Recognition of the ribonuclease P protein component by a minibinder

The ribonuclease P protein component presents a site where aromatic rings and an exposed stretch of backbone lie among arginines and lysines. A binder has to cover the nonpolar surface while compensating the polar groups that it deprives of water. All structures and mutational effects described here are computed, not measured.

Target sequence: MLPAANRMRRSDEFARTFRRGTRRGTRRLVVHAATTDAGEPPRVGFVVSKAVGGAVVRNRVKRRLRAVLMHRVTDLLPGTLVVVRALPPSANATSAELERDVDGSLTSLGLRAKVVPAR

Starting binder: QKFSELSEEELMEYFFDVVDEVKKAFGSSASRETKINAFKEKFKSFFEKYGISEKTKKIIYSLAYIFFP

Here is the predicted structure of the unmutated complex.
């Protein structure tokens, strides 16, 4: 379960994350990333829209993605914003496939404790 | 109603629901401004129903421009 302090809770955080345009994805999901005030804890949000499926499917996908990010959030630098956006093929994905997708996308974004090396 | 009990994730999920609806309704041939206006009309009742702040409305409308090139 993702700690409350690491949950993205503000519209402007979502907007900043999407507006920055830094993203990596697979056919099943896209990881968006941005930087905010380094005095803030890392924040993670999840978007699973109706394009993915019915409520049961969407809740399952979101729970799986939250579980994947739960242990990754502690490795993110302060001031990091991440939004994981599920795409329709995530509806049929296993937890292992979603985990590989997220891990690969985070690695491609350089989000392994050194993602924001300079300003 | 307010969004205080609903997560911002639910707001963003509805945002993408509306983006998808507009893209389906108009396709690639419609102008950006046509799609933006349709987006605003679909969101209008949502803002009224949930009592969304003007600050959040501005954020949502600015985001729409990112997803309707």
């Amino acid at each position: 379960m993702l700690p409350a302090a690491n949950r993205m809770r503000r519209s402007d955080e979502f907007a900043r994350t999407f507006r920055r345009g830094t993203r990596r994805g697979t056919r099943r999901l896209v990881v968006h990333a941005a930087t905010t005030d380094a005095g803030e804890p890392p924040r993670v949000g999840f978007v699973v829209s109706k394009a993915v499926g019915g409520a049961v499917v969407r809740n399952r996908v979101k729970r799986r993605l939250r579980a994947v990010l739960m242990h990754r959030v502690t490795d993110l630098l302060p001031g990091t914003l991440v939004v994981v956006r599920a795409l329709p093929p995530s509806a049929n994905a296993t937890s292992a496939e979603l985990e590989r997708d997220v891990d690969g996308s985070l690695t491609s974004l350089g989000l392994r404790a050194k993602v924001v090396p300079a300003r | 109603q307010k969004f205080s009990e609903l997560s911002e994730e639910e707001l963003m999920e509805y945002f993408f629901d509306v983006v998808d609806e507009v893209k389906k309704a108009f396709g690639s041939s419609a102008s950006r401004e046509t799609k933006i206006n349709a987006f605003k009309e679909k969101f209008k009742s949502f803002f009224e129903k949930y009592g969304i702040s003007e600050k959040t409305k501005k954020i949502i409308y600015s985001l729409a421009y990112i997803f309707f090139p």

The 69-residue binder meets the site with its first and third helices. Each candidate is made from, and compared with, the best design so far, called the reference. Mutations always belong to the binder.

In this model, F to I at position 67 appears to leave the binder worse at binding. The phenylalanine in helix 3 rests against target F18, whereas isoleucine finds no lasting partner, probably because it lacks the ring's reach. The starting design remains the reference.

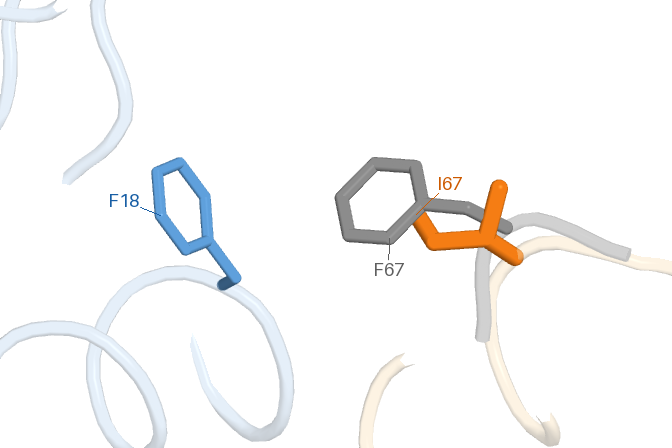
F to I at position 67 beside target F18, with the old side chain gray, the new one orange and target residues blue. In every panel, a dashed line is a polar contact in that particular model; a bond that most other predictions lack is treated as absent in the text.

Introduced together, M to V at position 12, E to Y at 13, F to E at 16 and L to V at 63 are a severe predicted setback. The original residues cover target F14, A15, F18 and V47, and binder E13 pairs with target K62. The candidate cannot be placed reliably, so loss of nonpolar cover is only a plausible cause.

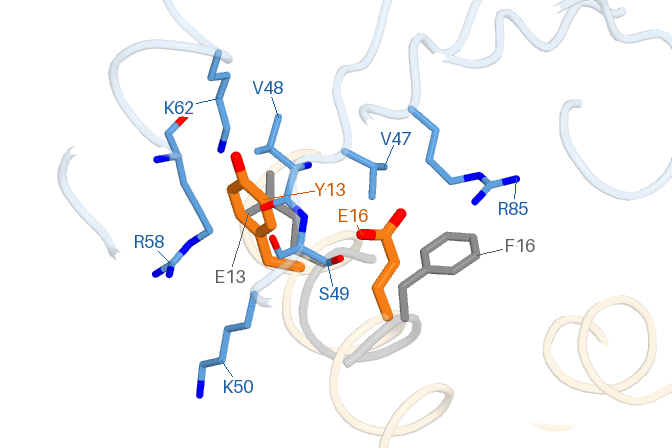
E to Y at 13 and F to E at 16, laid onto the reference pose, with target V47, V48, K62 and R85.

The consequence of E to Q at position 8, F to S at 16, T to Q at 56 and I to T at 59 is greatly weakened predicted binding. Again no dependable pose emerges. Like the preceding candidate, this one removes binder F16 from target F18, V47 and R85, although neither isolates that loss.

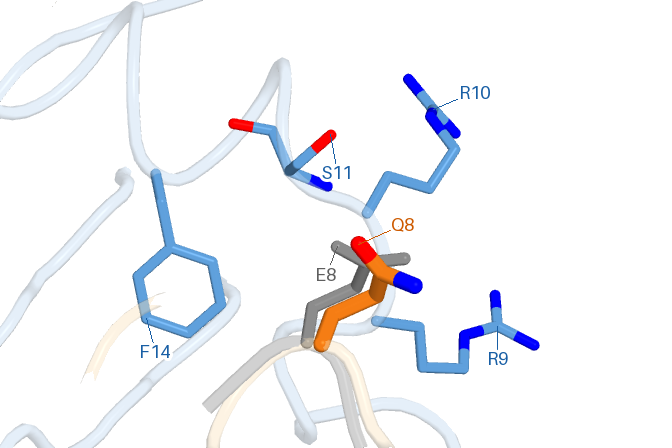
E to Q at 8, with target R9, R10, S11 and F14.

Changing E to R at position 8 raises predicted affinity. Both side chains lie against target R9, R10, S11 and F14 and hydrogen-bond to S11, while binder M12 now also reaches target F18. A gain from placing arginine beside arginines is surprising, and the contacts do little to explain it. This candidate becomes the reference.

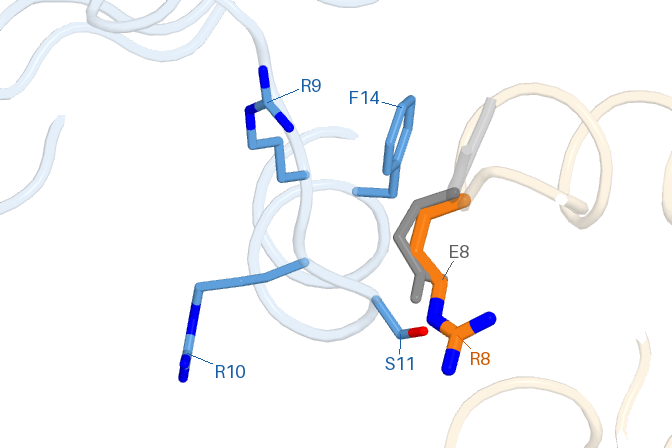
E to R at 8, with target R9, R10, S11 and F14.

The combination of R to M at position 8, M to F at 12, E to D at 13 and I to Y at 66 is computed to be affinity-enhancing. Methionine keeps the same neighbours without a positive charge, though it gives up the hydrogen bond to target S11, which binder T56 now engages. Binder F12 spans target S11, F14 and F18, and Y66 keeps the contact with target R19. The shorter D13 still bonds to the backbone of target V48 and pairs with K62. Fuller cover of the aromatic patch may be responsible, but no single mutation can be credited. All four enter the reference.

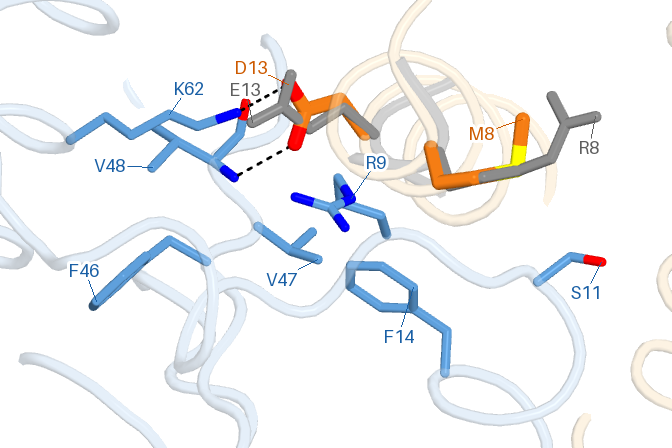
R to M at 8 and E to D at 13, with target R9, S11, F14, V48 and K62.

Built from this reference, the variant with T to L at position 56 is the weaker predicted binder. Leucine has no hydroxyl to offer target S11 and only grazes it, and binder I59 loses contact with target S11 and D12. A small polar group seems to suit this corner, and threonine stays.

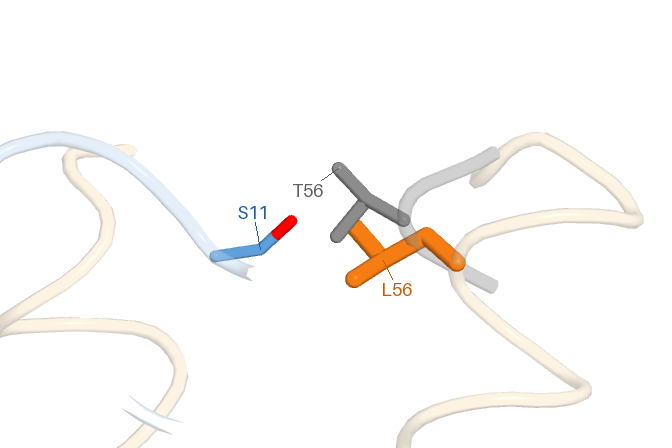
T to L at 56, with target S11.

In the model, E to M at position 9 appears to make binding far worse. Methionine still touches target F14 and F46, but loses glutamate's hydrogen bond to the F46 backbone and its salt bridges to K62 and R66. Since the packing survives this single mutation, the carboxylate is probably what matters.

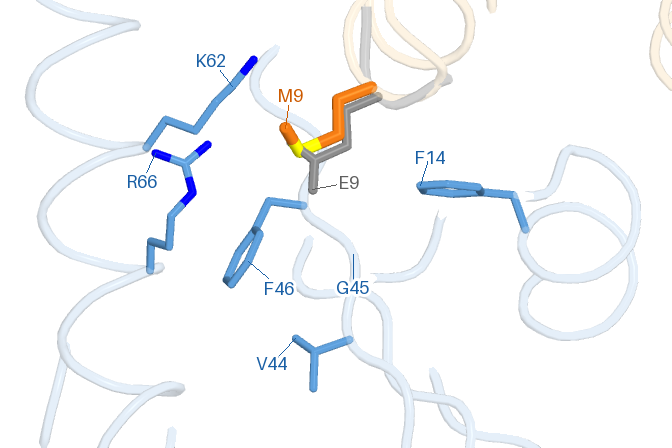
E to M at 9, with target F14, F46, K62 and R66.

Introducing D to S at position 13, E to K at 21, E to D at 33 and S to E at 62 is about neutral for predicted binding. The salt bridges from position 13 to target K62 and from 21 to target K50 disappear, but serine keeps the hydrogen bond to the target V48 backbone. That bond may matter more than charge at 13. The reference is unchanged.

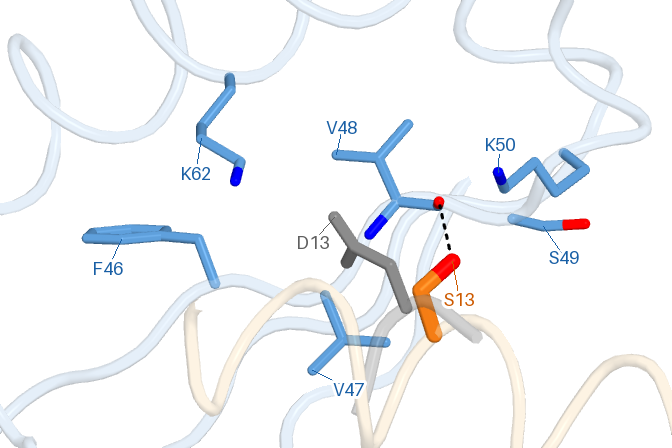
D to S at 13, with target V48, K50 and K62.

The expected consequence of D to Y at position 13, Y to F at 66 and F to L at 67 is much weaker binding. Tyrosine, perhaps too large for the aspartate's place, leaves target V48 and K62 for S49, K50 and R58. Binder D17 trades its bond to the target K50 backbone for a salt bridge. F66 still meets target R19, but L67 loses target F18, so both helices may contribute.

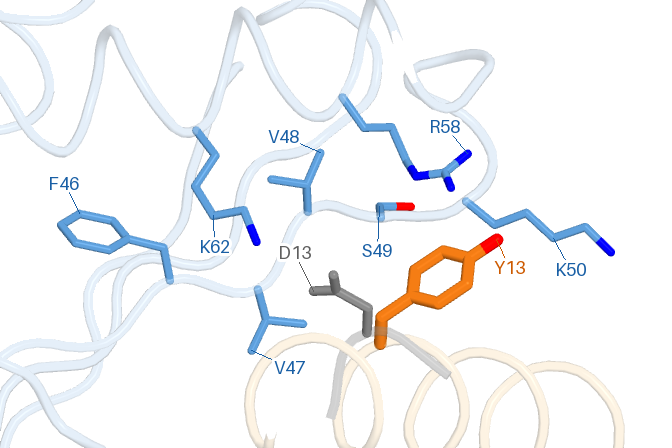
D to Y at 13, with target V48, S49, K50, R58 and K62.

Changing M to L at position 8, D to N at 20, I to S at 59 and F to L at 67 sharply lowers predicted affinity. L8 keeps the same neighbours, and position 20 is marginal either way. Helix 3 is the likelier cause, as position 59 loses target D12 and position 67 loses target F18.

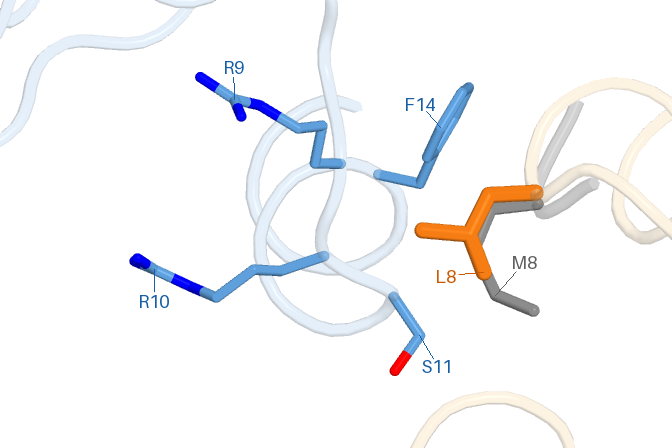
M to L at 8, with target R9, R10, S11 and F14.

The mutation F to H at position 3 is computed to be roughly affinity-neutral. Neither ring makes a persistent contact with the target from this loop, and the reference keeps phenylalanine.

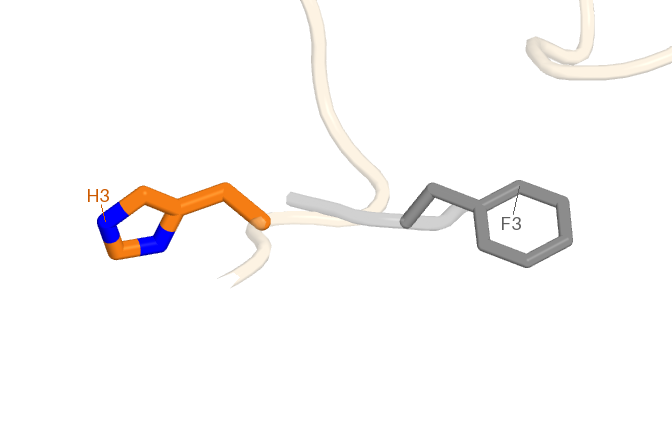
F to H at 3, with the old binder laid onto the new pose and no target residue near enough to draw.

The variant with F to M at position 12, D to T at 13 and S to E at 62 is predicted to be much the weaker binder. Methionine keeps target F14 and F18 but loses S11, and E62 drops a hydrogen bond to target R19, as it did in an earlier neutral candidate. Threonine loses the target K62 pairing and, unlike serine, also the V48 backbone bond. This points toward position 13 without isolating it.

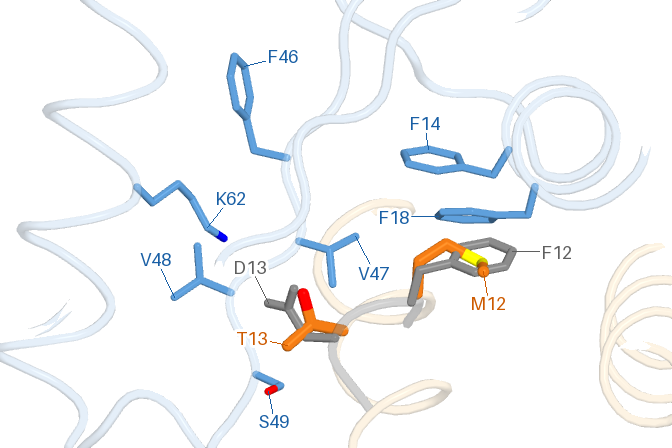
F to M at 12 and D to T at 13, with target F14, F18, V48 and K62.

As modelled, A to E at position 25 leaves binding no better or worse. This part of helix 1 does not engage the target, and the added acid finds no partner there. It is not kept.

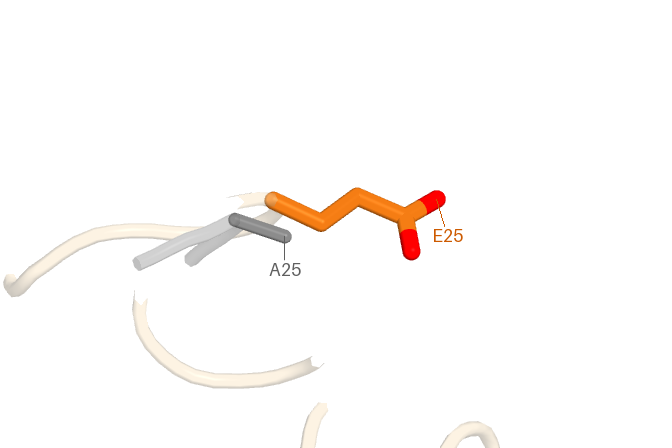
A to E at 25, with no target residue near enough to draw.

Together, E to K at position 9, E to F at 21 and I to V at 59 are a major setback for predicted binding. Lysine forfeits the carboxylate's interactions and brings a positive charge close to target R66. Position 21 also loses target K50, position 59 loses target D12 and binder T56 leaves target S11, but the earlier methionine result suggests that losing E9 could suffice.

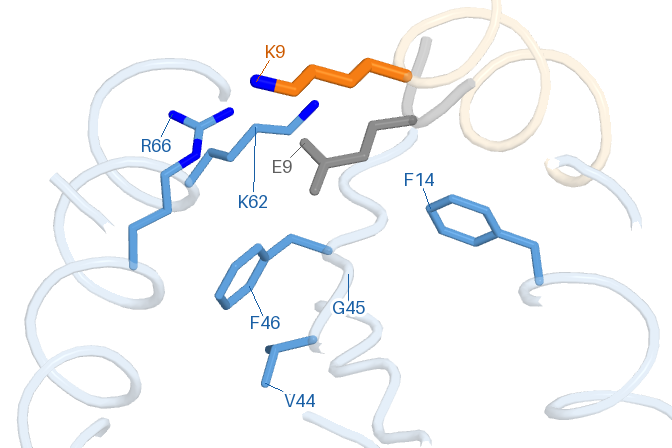
E to K at 9, with target F46, K62 and R66.

The computed result of D to E at position 17, K to L at 55 and I to V at 59 is greatly weakened binding. The longer acid still touches target K50 but no longer bonds to its backbone, and valine falls short of target D12. Any relief from removing binder K55 near target R10 appears to be outweighed.

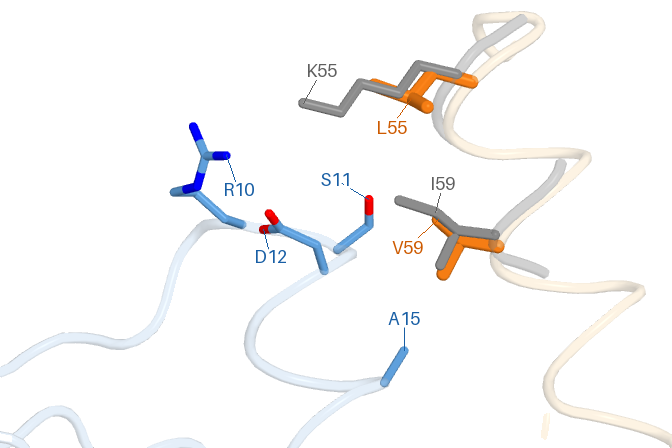
I to V at 59 and K to L at 55, with target R10, S11, D12 and A15.

Changing P to Q at position 69 keeps predicted affinity about the same. The terminal residue has no stable target contact in either form, and proline stays.

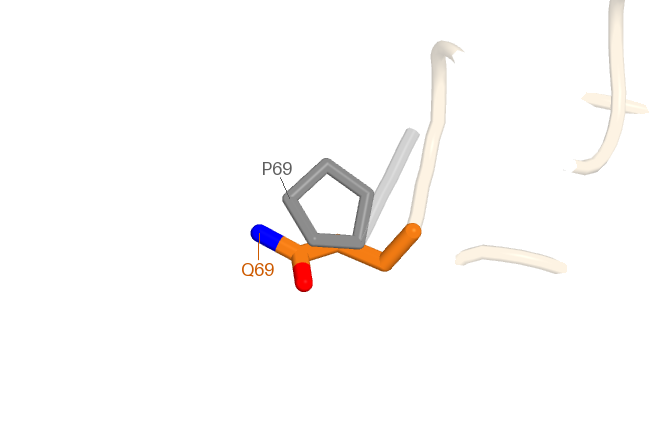
P to Q at 69, with no target residue near enough to draw.

The set of S to P at position 4, G to P at 27 and F to M at 43 is computed to be affinity-enhancing. None of these positions holds a target contact before or after, so the interface does not explain the gain. The prolines might stiffen their loops, or methionine might adjust helix 2. All three pass into the reference.

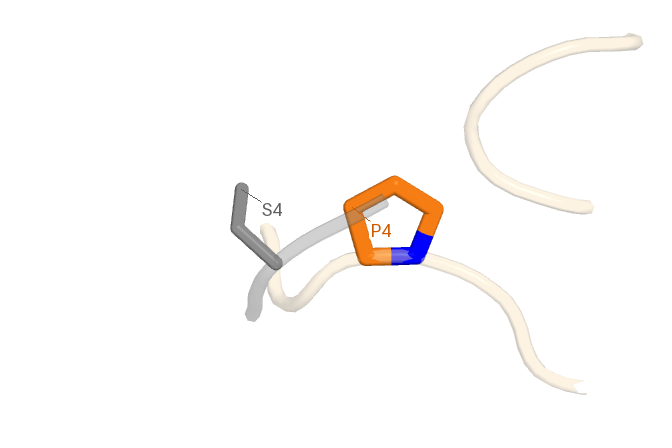
S to P at 4, with no target residue near enough to draw.

Built from that reference, the variant with E to L at position 9, D to E at 17 and L to A at 63 is by far the weaker predicted binder. It yields no trustworthy pose. It alters the acids that bond to the backbone of target F46 and K50, and trims the leucine lying on target A15, F18 and R19, any of which could contribute.

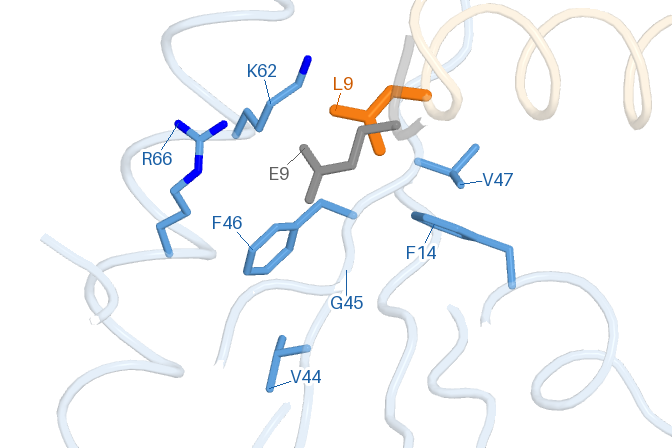
E to L at 9, with target F14, F46, K62 and R66.

In this model, I to S at position 59, S to N at 62 and F to V at 67 appear to worsen binding. Serine leaves target D12 and valine loses target F18, while position 62 only brushes target R19 either way. Thinner nonpolar cover along helix 3 is the likely reason, and the reference stands.

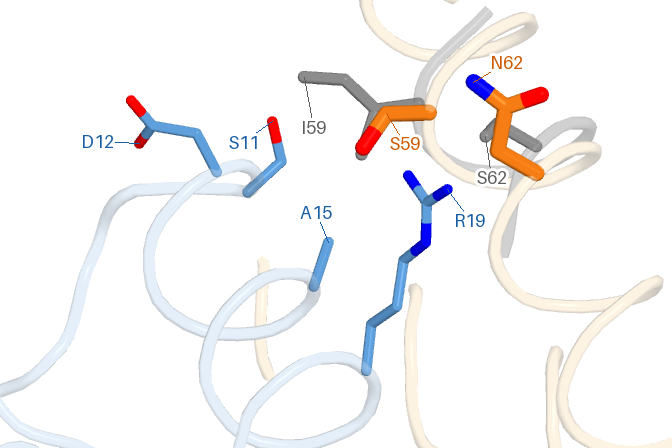
I to S at 59 and S to N at 62, with target S11, D12, A15 and R19.

The best design overall differs from the start by P4, M8, F12, D13, P27, M43 and Y66. It is predicted to bind far better, and its interface is modelled with confidence.

Final binder: QKFPELSMEELFDYFFDVVDEVKKAFPSSASRETKINAFKEKMKSFFEKYGISEKTKKIIYSLAYYFFP

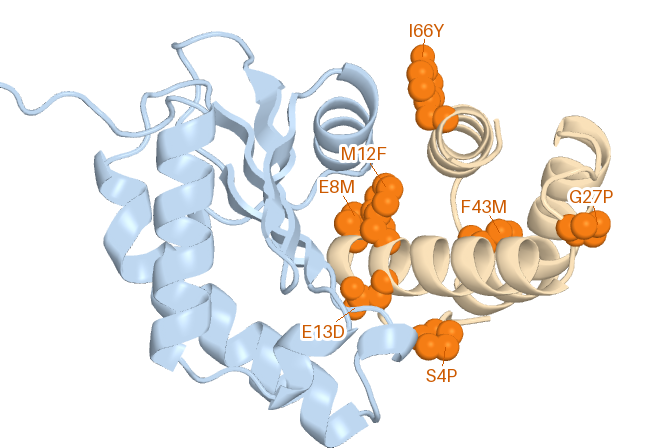
The final complex, with the target pale blue, the binder pale orange and side chains that differ from the start as orange spheres.

The predictions favor a binder whose first helix offers polar side chains to the target's exposed backbone. The clearest requirement is glutamate at 9, which bonds to target F46 and pairs with K62 and R66. Aspartate or perhaps serine at 13, and aspartate at 17, suit the backbone of target V48 and K50, although that evidence comes from combined mutations.

Alongside these, the predictions favor broad nonpolar cover of target F14 and F18 by binder M8, F12, F16, L63 and F67, with T56 bonding to target S11, I59 against target D12 and Y66 against target R19. Of these, only F67 and T56 are supported by single mutations. The changes to avoid are removing or reversing the charge at 9, giving up the backbone hydrogen bonds, putting leucine at 56 and shrinking the nonpolar side chains on the binding face.